Biochemist: The target is a bacterial helix-turn-helix transcriptional regulator: MKEKYYKLVTDFEFSEEEYIENIEIFIEVHFPIVLDEGYLSPEHFKTFCGLFMIPYTEIADEYYLFVLGDYAKAILDKRKALDYTQKKLAQELNISVVDIYKFESYLKYPTRKQYIKIKNIENF

The starting design is a 65-residue minibinder: SEEIRRKVEELLPKVALAFIRRTGELGRALTFKEIFETIEGVFRENNASPRVQLAFDMVLADARQ

The two are predicted to dock like this:
């Protein structure tokens, strides 16, 4: 992977269009990730902010602020306040019970679509 | 090279400010594609050579590791 990038850099006589294409290819090679609705994962977003010395709160949306905070506790506390089991919460949100378990255990981040479902719980 | 490295270090704060500015203009976080476009826009405005931009991308890729 570095060798492909170095070859592009060392043989560099690009037009502006070729330059843009090579940058996109380079990023795709070094960021071979599944994007969530075109957004970086929470972990990659936080790392990216660190590279630019930006507190991530300066450019985070409500989803990033949620998942980079104590999201597992927030979901658990709300579920307990409703007196729901994990199965009941899963049914109400149309999210698998395995995913609810993983969210509350810090094993998985909700997707942006799942976050919308969670945030729309009354008084969340 | 040292010259390219210095140019990259000069551009980092400008890219950071562009991220903040664009986030405020859009009222939402930036997608991956918008992050990429913002970096390229800053480099274009600062007359950064293609070698400088590729060196910057190498720094980003290495730092992710």
């Amino acid at each position: 992977m570095k060798e492909k990038y170095y070859k592009l850099v060392t043989d560099f006589e690009f037009s502006e269009e070729e330059y843009i294409e090579n940058i996109e290819i380079f990023i795709e090679v070094h960021f071979p990730i599944v994007l969530d609705e075109g957004y970086l994962s929470p972990e990659h977003f936080k790392t990216f902010c660190g590279l630019f010395m930006i507190p991530y709160t300066e450019i985070a949306d409500e989803y990033y602020l949620f998942v980079l905070g104590d999201y597992a506790k927030a979901i658990l506390d709300k579920r307990k306040a409703l007196d729901y089991t994990q199965k009941k919460l899963a049914q109400e949100l149309n999210i698998s019970v395995v995913d609810i378990y993983k969210f509350e255990s810090y094993l998985k981040y909700p997707t942006r679509k799942q976050y919308i479902k969670i945030k729309n719980i009354e008084n969340f | 090279s040292e010259e390219i490295r210095r140019k990259v270090e000069e551009l980092l704060p400008k890219v950071a400010l562009a991220f903040i500015r664009r986030t405020g203009e859009l009222g939402r976080a930036l997608t991956f594609k918008e992050i990429f476009e913002t970096i390229e826009g800053v480099f274009r405005e600062n007359n950064a050579s293609p070698r400088v931009q590729l060196a910057f991308d190498m720094v980003l890729a290495d730092a992710r590791q």

How does it sit?

Structural biologist: All structures and binding outcomes here are computational estimates, with nothing measured. The binder uses three helices. On the first, L12, V15, A16, F19 and I20 cover a hydrophobic patch formed by target F48, F52 and I54. On the second, F32 and I35 meet target L40, while F36 reaches target I23 and I27. The third runs past target Y19, F26 and H30.

Biochemist: Let's compare each variant with the incumbent, the best design so far. Does I20Q improve binding?

Structural biologist: No, it is predicted to be roughly neutral. In helix 1, isoleucine rests against target I54, whereas glutamine hydrogen-bonds to target E58. The polar contact may offset the lost packing. The starting design stays.

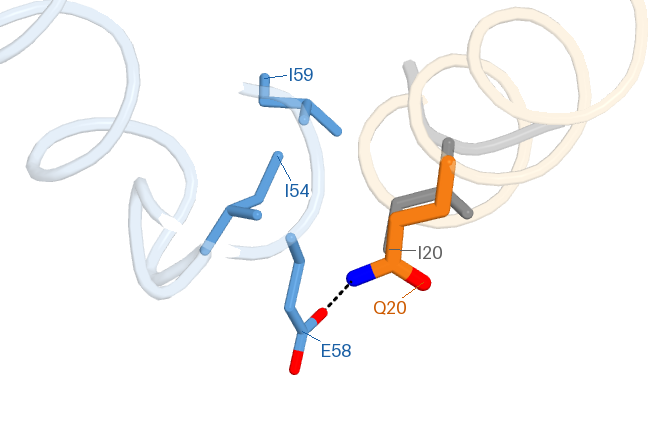
I20Q near target I54, E58 and I59, with the old side chain gray, the new one orange and target residues blue. Dashes in these pictures mark polar contacts in a single prediction; a bond that most other predictions lack is treated as absent in the text.

Biochemist: Will F19W+L30E let the binder engage more strongly?

Structural biologist: No, far less strongly in the prediction. Binder F19 normally nestles among target F48, F52 and I54, while L30, in a loop, grazes target Y39. The variant cannot be placed reliably. Tryptophan may be too bulky, or glutamate may unsettle the loop, but their effects cannot be separated.

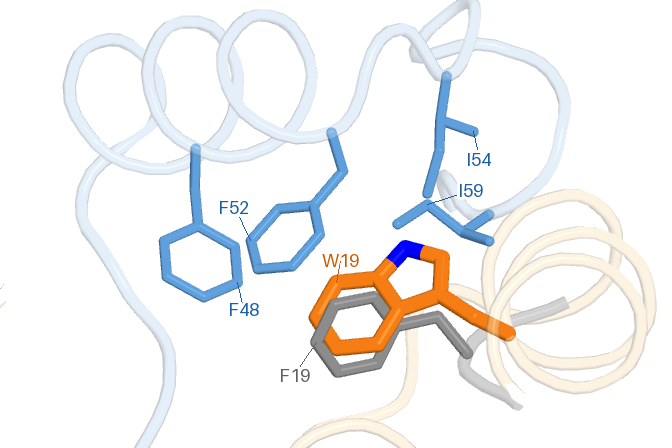
F19W, with the variant overlaid on the earlier pose, beside target F48, F52, I54 and I59.

Biochemist: With R51M+F56Y, would the complex be more or less stable?

Structural biologist: About equally stable, as modelled. Helix 3 gives up R51's faint touch on target F12 and F56's contact with target F52, and neither replacement finds a lasting partner. Binder L60 also leaves target F52. The contacts don't explain why this costs so little.

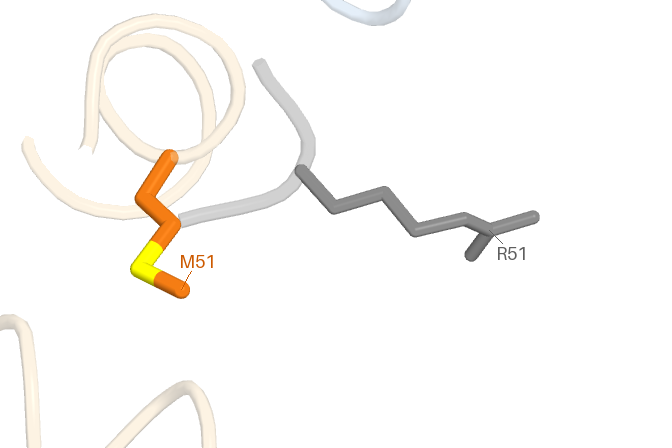
R51M, with the old binder overlaid on the new pose and no target residue near enough to draw.

Biochemist: Would L12K+G24R be a stronger or weaker candidate?

Structural biologist: Stronger, the prediction suggests, and it becomes the incumbent. In helix 1, lysine keeps leucine's contact with target F52, presumably through its hydrocarbon stem. Glycine has no consistent partner, but arginine forms a salt bridge with target E58, which binder I20 now touches too. That charge pairing is a plausible cause, though neither mutation appears alone.

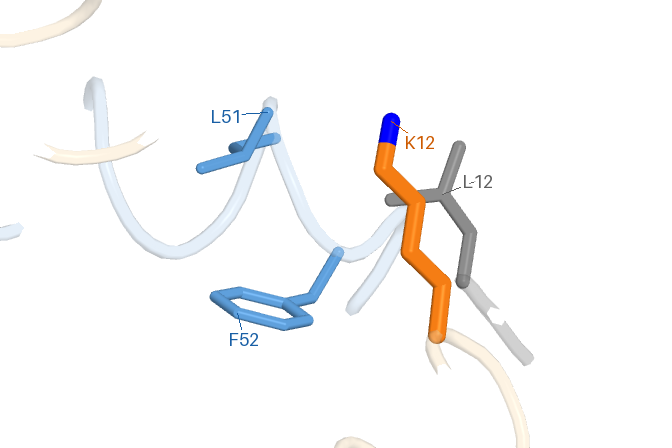
L12K beside target L51 and F52.

Biochemist: Can R64L out-bind the incumbent?

Structural biologist: Yes, it is predicted to, and it is carried forward. At the end of helix 3, arginine hydrogen-bonds to the backbone of target H30 and F31. Leucine loses those bonds but fits against target F31, H44 and T47, with a backbone hydrogen bond to that histidine. A compact nonpolar side chain probably suits this partly aromatic site.

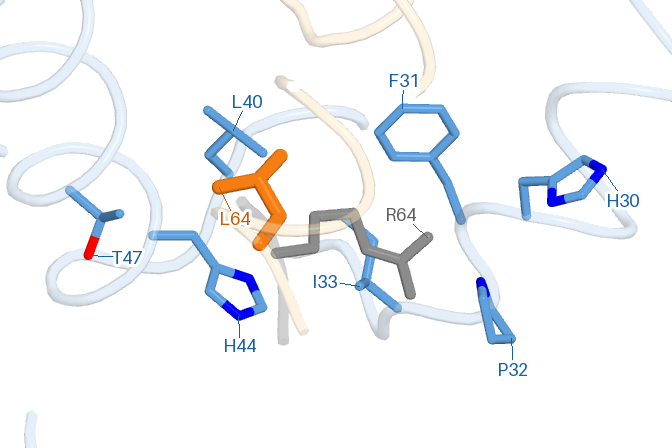
R64L among target H30, F31, H44 and T47.

Biochemist: Would F32E hurt the binder's grip?

Structural biologist: No, binding is expected to hold steady. In helix 2, glutamate loses the ring's contacts with target F31 and I33, and the binder shifts. It still meets target L35 and L40 and keeps the backbone hydrogen bond to target G38, which may be enough. A tie leaves the incumbent in place.

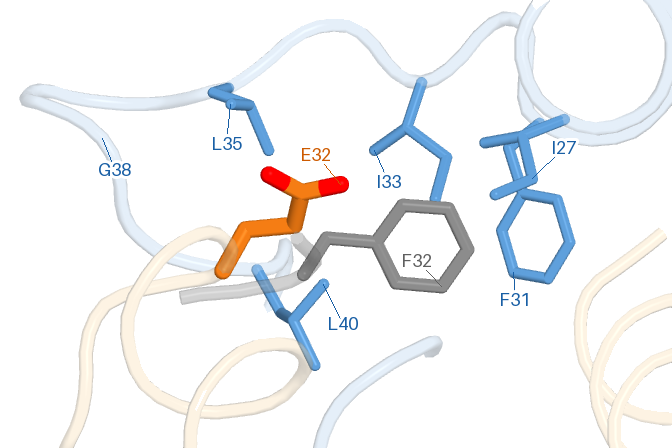
F32E near target F31, I33, L35, G38 and L40.

Biochemist: Does Q53F improve binding?

Structural biologist: No, the computed effect is about neutral. Either side chain lies against target Y19 from helix 3. Binder R44 gains a salt bridge with target E16, but binder L54 and M58 lose target F26, so gains and losses may cancel.

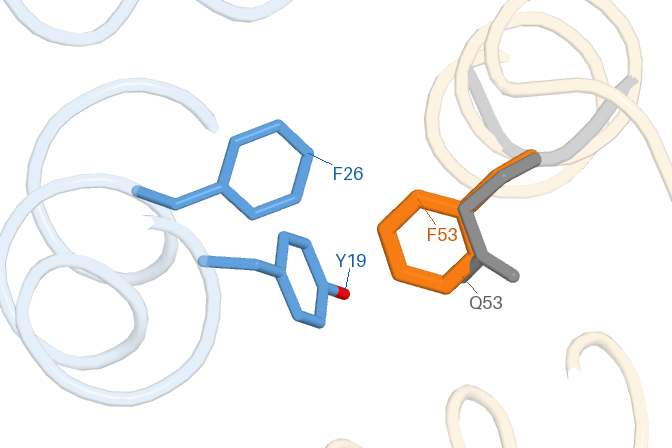
Q53F near target Y19 and F26, with the old binder overlaid on the new pose.

Biochemist: Will L30Y make the binder engage more strongly?

Structural biologist: No, predicted binding is weaker. Tyrosine, like leucine, only brushes target Y39 from the loop. Elsewhere, binder I20 loses target E58 and binder E40 gains target Y19. These small changes offer no clear explanation.

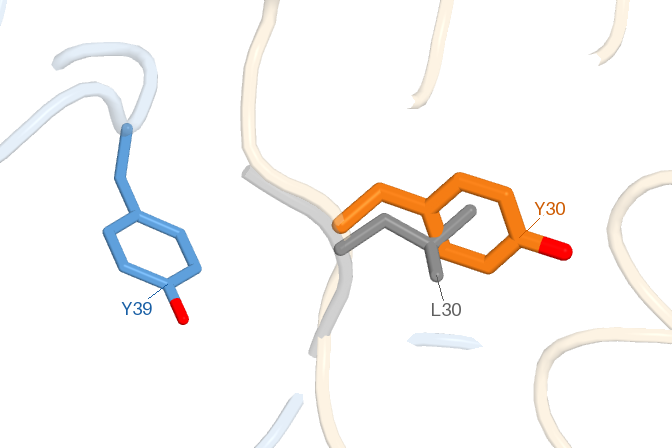
L30Y beside target Y39.

Biochemist: If F56I+L60F went in, would the complex be more or less stable?

Structural biologist: About equally stable, by prediction. In helix 3, isoleucine preserves the contact with target F52. The new phenylalanine keeps leucine's partners, target F31 and F48, and adds target L51. Both positions stay hydrophobic, which may be why the swaps are tolerated.

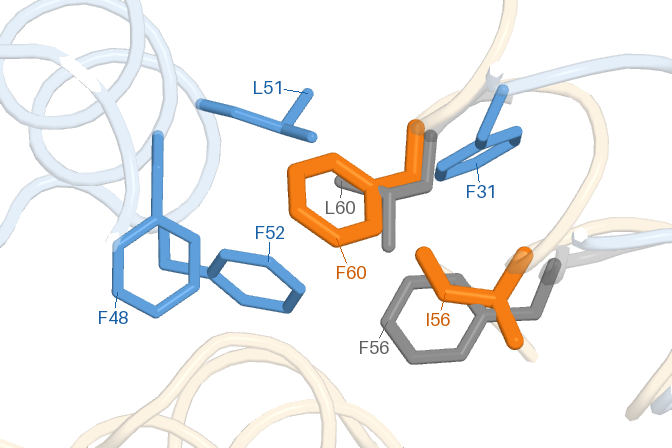
F56I+L60F against target F31, F48, L51 and F52.

Biochemist: Is K7I+F36L a stronger or weaker candidate?

Structural biologist: Neither; it is modelled as equivalent. Binder position 7 has no regular partner either way. Shortening F36 removes its contacts with target I23, I27 and F31, while binder D57 picks up target I23. The ring seems dispensable here, but the incumbent stays.

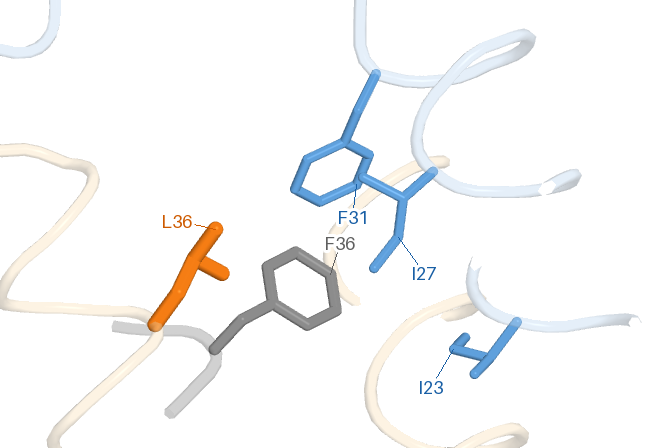
F36L near target I23, I27 and F31.

Biochemist: Can M58T+L64Y out-bind the incumbent?

Structural biologist: No, its predicted binding falls short. Methionine lies against target F26 and H30, whereas the shorter threonine hardly reaches the surface. Tyrosine retains leucine's packing partners but loses the backbone hydrogen bond to target H44. Binder L60 also loses target F48. Either mutation could be loosening helix 3.

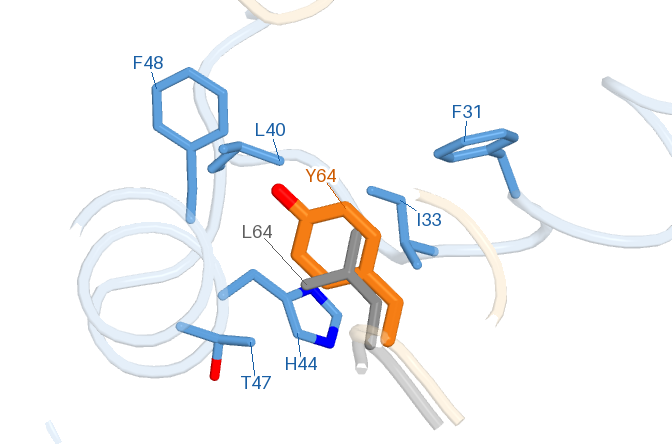
L64Y among target F31, H44, T47 and F48.

Biochemist: Would Q53N+L60K hurt the grip?

Structural biologist: Yes, it is expected to weaken binding. Asparagine loses glutamine's contact with target Y19. Lysine keeps target F48 but loses target F31, and the binder moves. Placing a charge among those rings is a likely cost, though the shorter side chain at 53 could contribute.

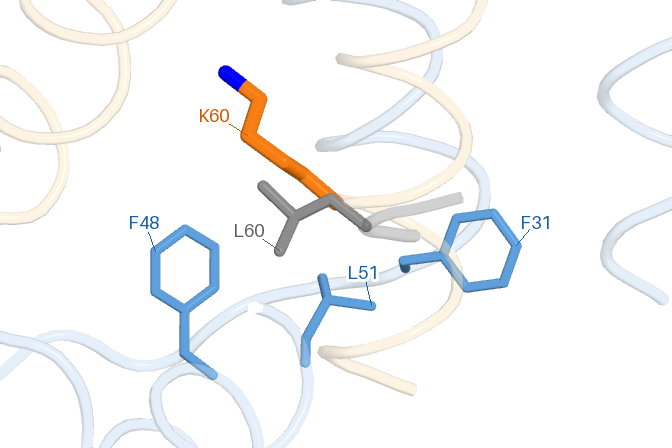
L60K beside target F31, F48 and L51.

Biochemist: Does M58Y improve binding?

Structural biologist: No, it is roughly neutral in the prediction. Tyrosine keeps methionine's contact with target H30 and trades target F26 for target Y6. One aromatic neighbor apparently serves about as well as the other.

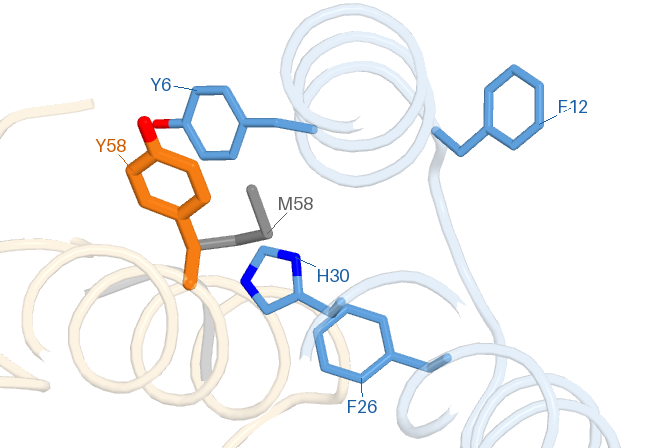
M58Y near target Y6, F12, F26 and H30.

Biochemist: Will R51Q+F56D let the binder engage more strongly?

Structural biologist: No, less strongly, as computed. Arginine's hydrogen bond to the backbone of target F12 disappears, along with phenylalanine's packing against target F52. Neither replacement holds a contact, and the pose changes. Since R51M+F56Y gives up contacts with the same residues and ties, albeit in the starting design, I suspect aspartate's charge beside a hydrophobic patch, or its low helix propensity.

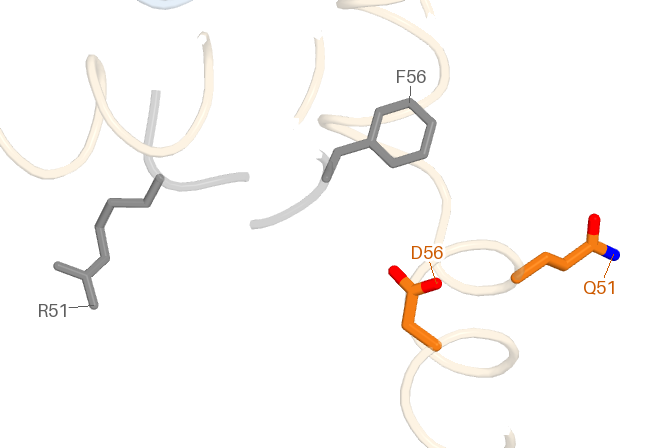
R51Q+F56D, with the old binder overlaid on the new pose and no target residue within drawing range.

Biochemist: Would F36L+D57Y make the complex more or less stable?

Structural biologist: More stable, by prediction, so both mutations join the incumbent. Leucine gives up phenylalanine's contacts with target I23, I27 and F31. Tyrosine loses aspartate's hydrogen bond to target Y19 but spreads over target I23, F26 and I27, covering that nonpolar surface from helix 3. The tie for K7I+F36L points toward D57Y as the cause, although the smaller leucine may make room for it.

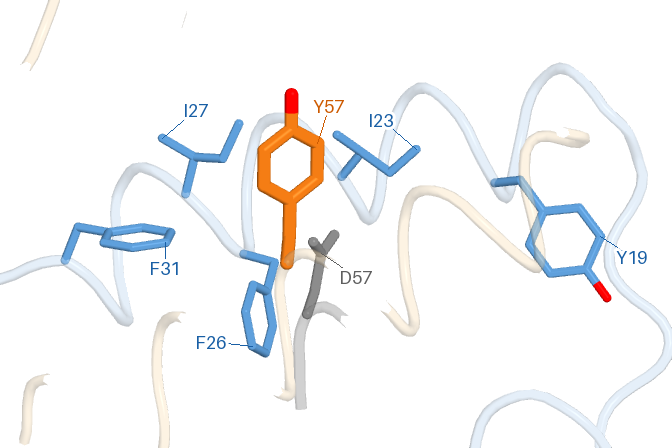
D57Y among target Y19, I23, F26, I27 and F31.

Biochemist: Would I4V+F19H be a stronger or weaker candidate?

Structural biologist: Neither, as modelled. Valine loses isoleucine's contact with target T10. Histidine keeps target F48 but exchanges target F52 and I54 for target I59. This part of helix 1 seems to accept a smaller, more polar ring.

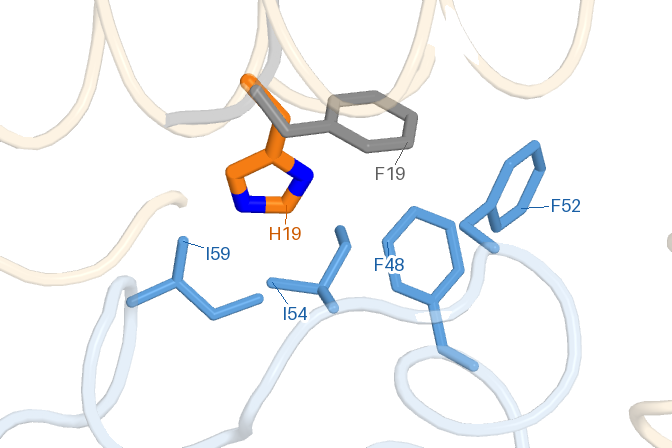
F19H near target F48, F52, I54 and I59.

Biochemist: Can F19L out-bind the incumbent?

Structural biologist: No, the prediction is a tie. Leucine still reaches target F48 and I54, though it misses target F52, and binder V59 gains target L51. An aromatic ring appears unnecessary at binder position 19.

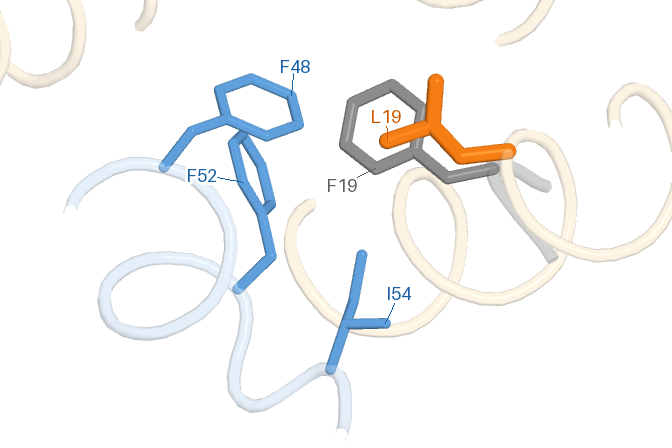
F19L against target F48, F52 and I54.

Biochemist: Would D62N+Q65S hurt the grip?

Structural biologist: No, computed binding holds steady. Near the binder's C-terminus, D62 leans on target Y5, and Q65 skims target Y5 and H44. Neither replacement stays in touch with the target, suggesting that those contacts contribute little.

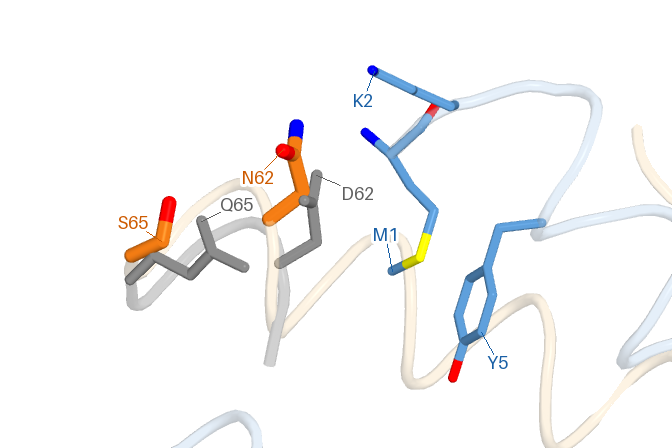
D62N+Q65S near target M1, K2 and Y5.

Biochemist: Which design ranks best overall?

Structural biologist: The one carrying L12K+G24R+F36L+D57Y+R64L, which has a confidently modelled interface and is predicted to bind far better than the start: SEEIRRKVEELKPKVALAFIRRTRELGRALTFKEILETIEGVFRENNASPRVQLAFYMVLADALQ

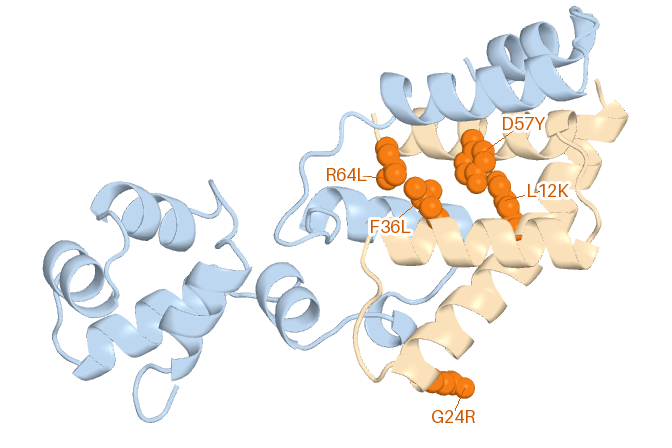
The final complex, with the target pale blue, the binder pale orange and side chains that differ from the start as orange spheres.

Biochemist: What does this target want from a binder?

Structural biologist: The predictions favor broad hydrophobic coverage with a few polar anchors. Helix 1 covers target F48, F52 and I54, with phenylalanine, leucine or histidine acceptable at binder position 19. Binder R24, favored together with K12, pairs with target E58. In helix 2, position 32 bonds to target G38 through its backbone and tolerates even glutamate.

On helix 3, they favor tyrosine at 57, alongside leucine at 36, to cover target I23, F26 and I27. They also favor a large side chain at 58, hydrophobic or aromatic residues at 56 and 60, and leucine at 64 against target F31 and H44.

They disfavor tyrosine at binder position 30 and, most sharply, F19W+L30E. Charges at 56 or 60, threonine at 58 and tyrosine at 64 also look worth avoiding, though each of those warnings comes from a pair of mutations.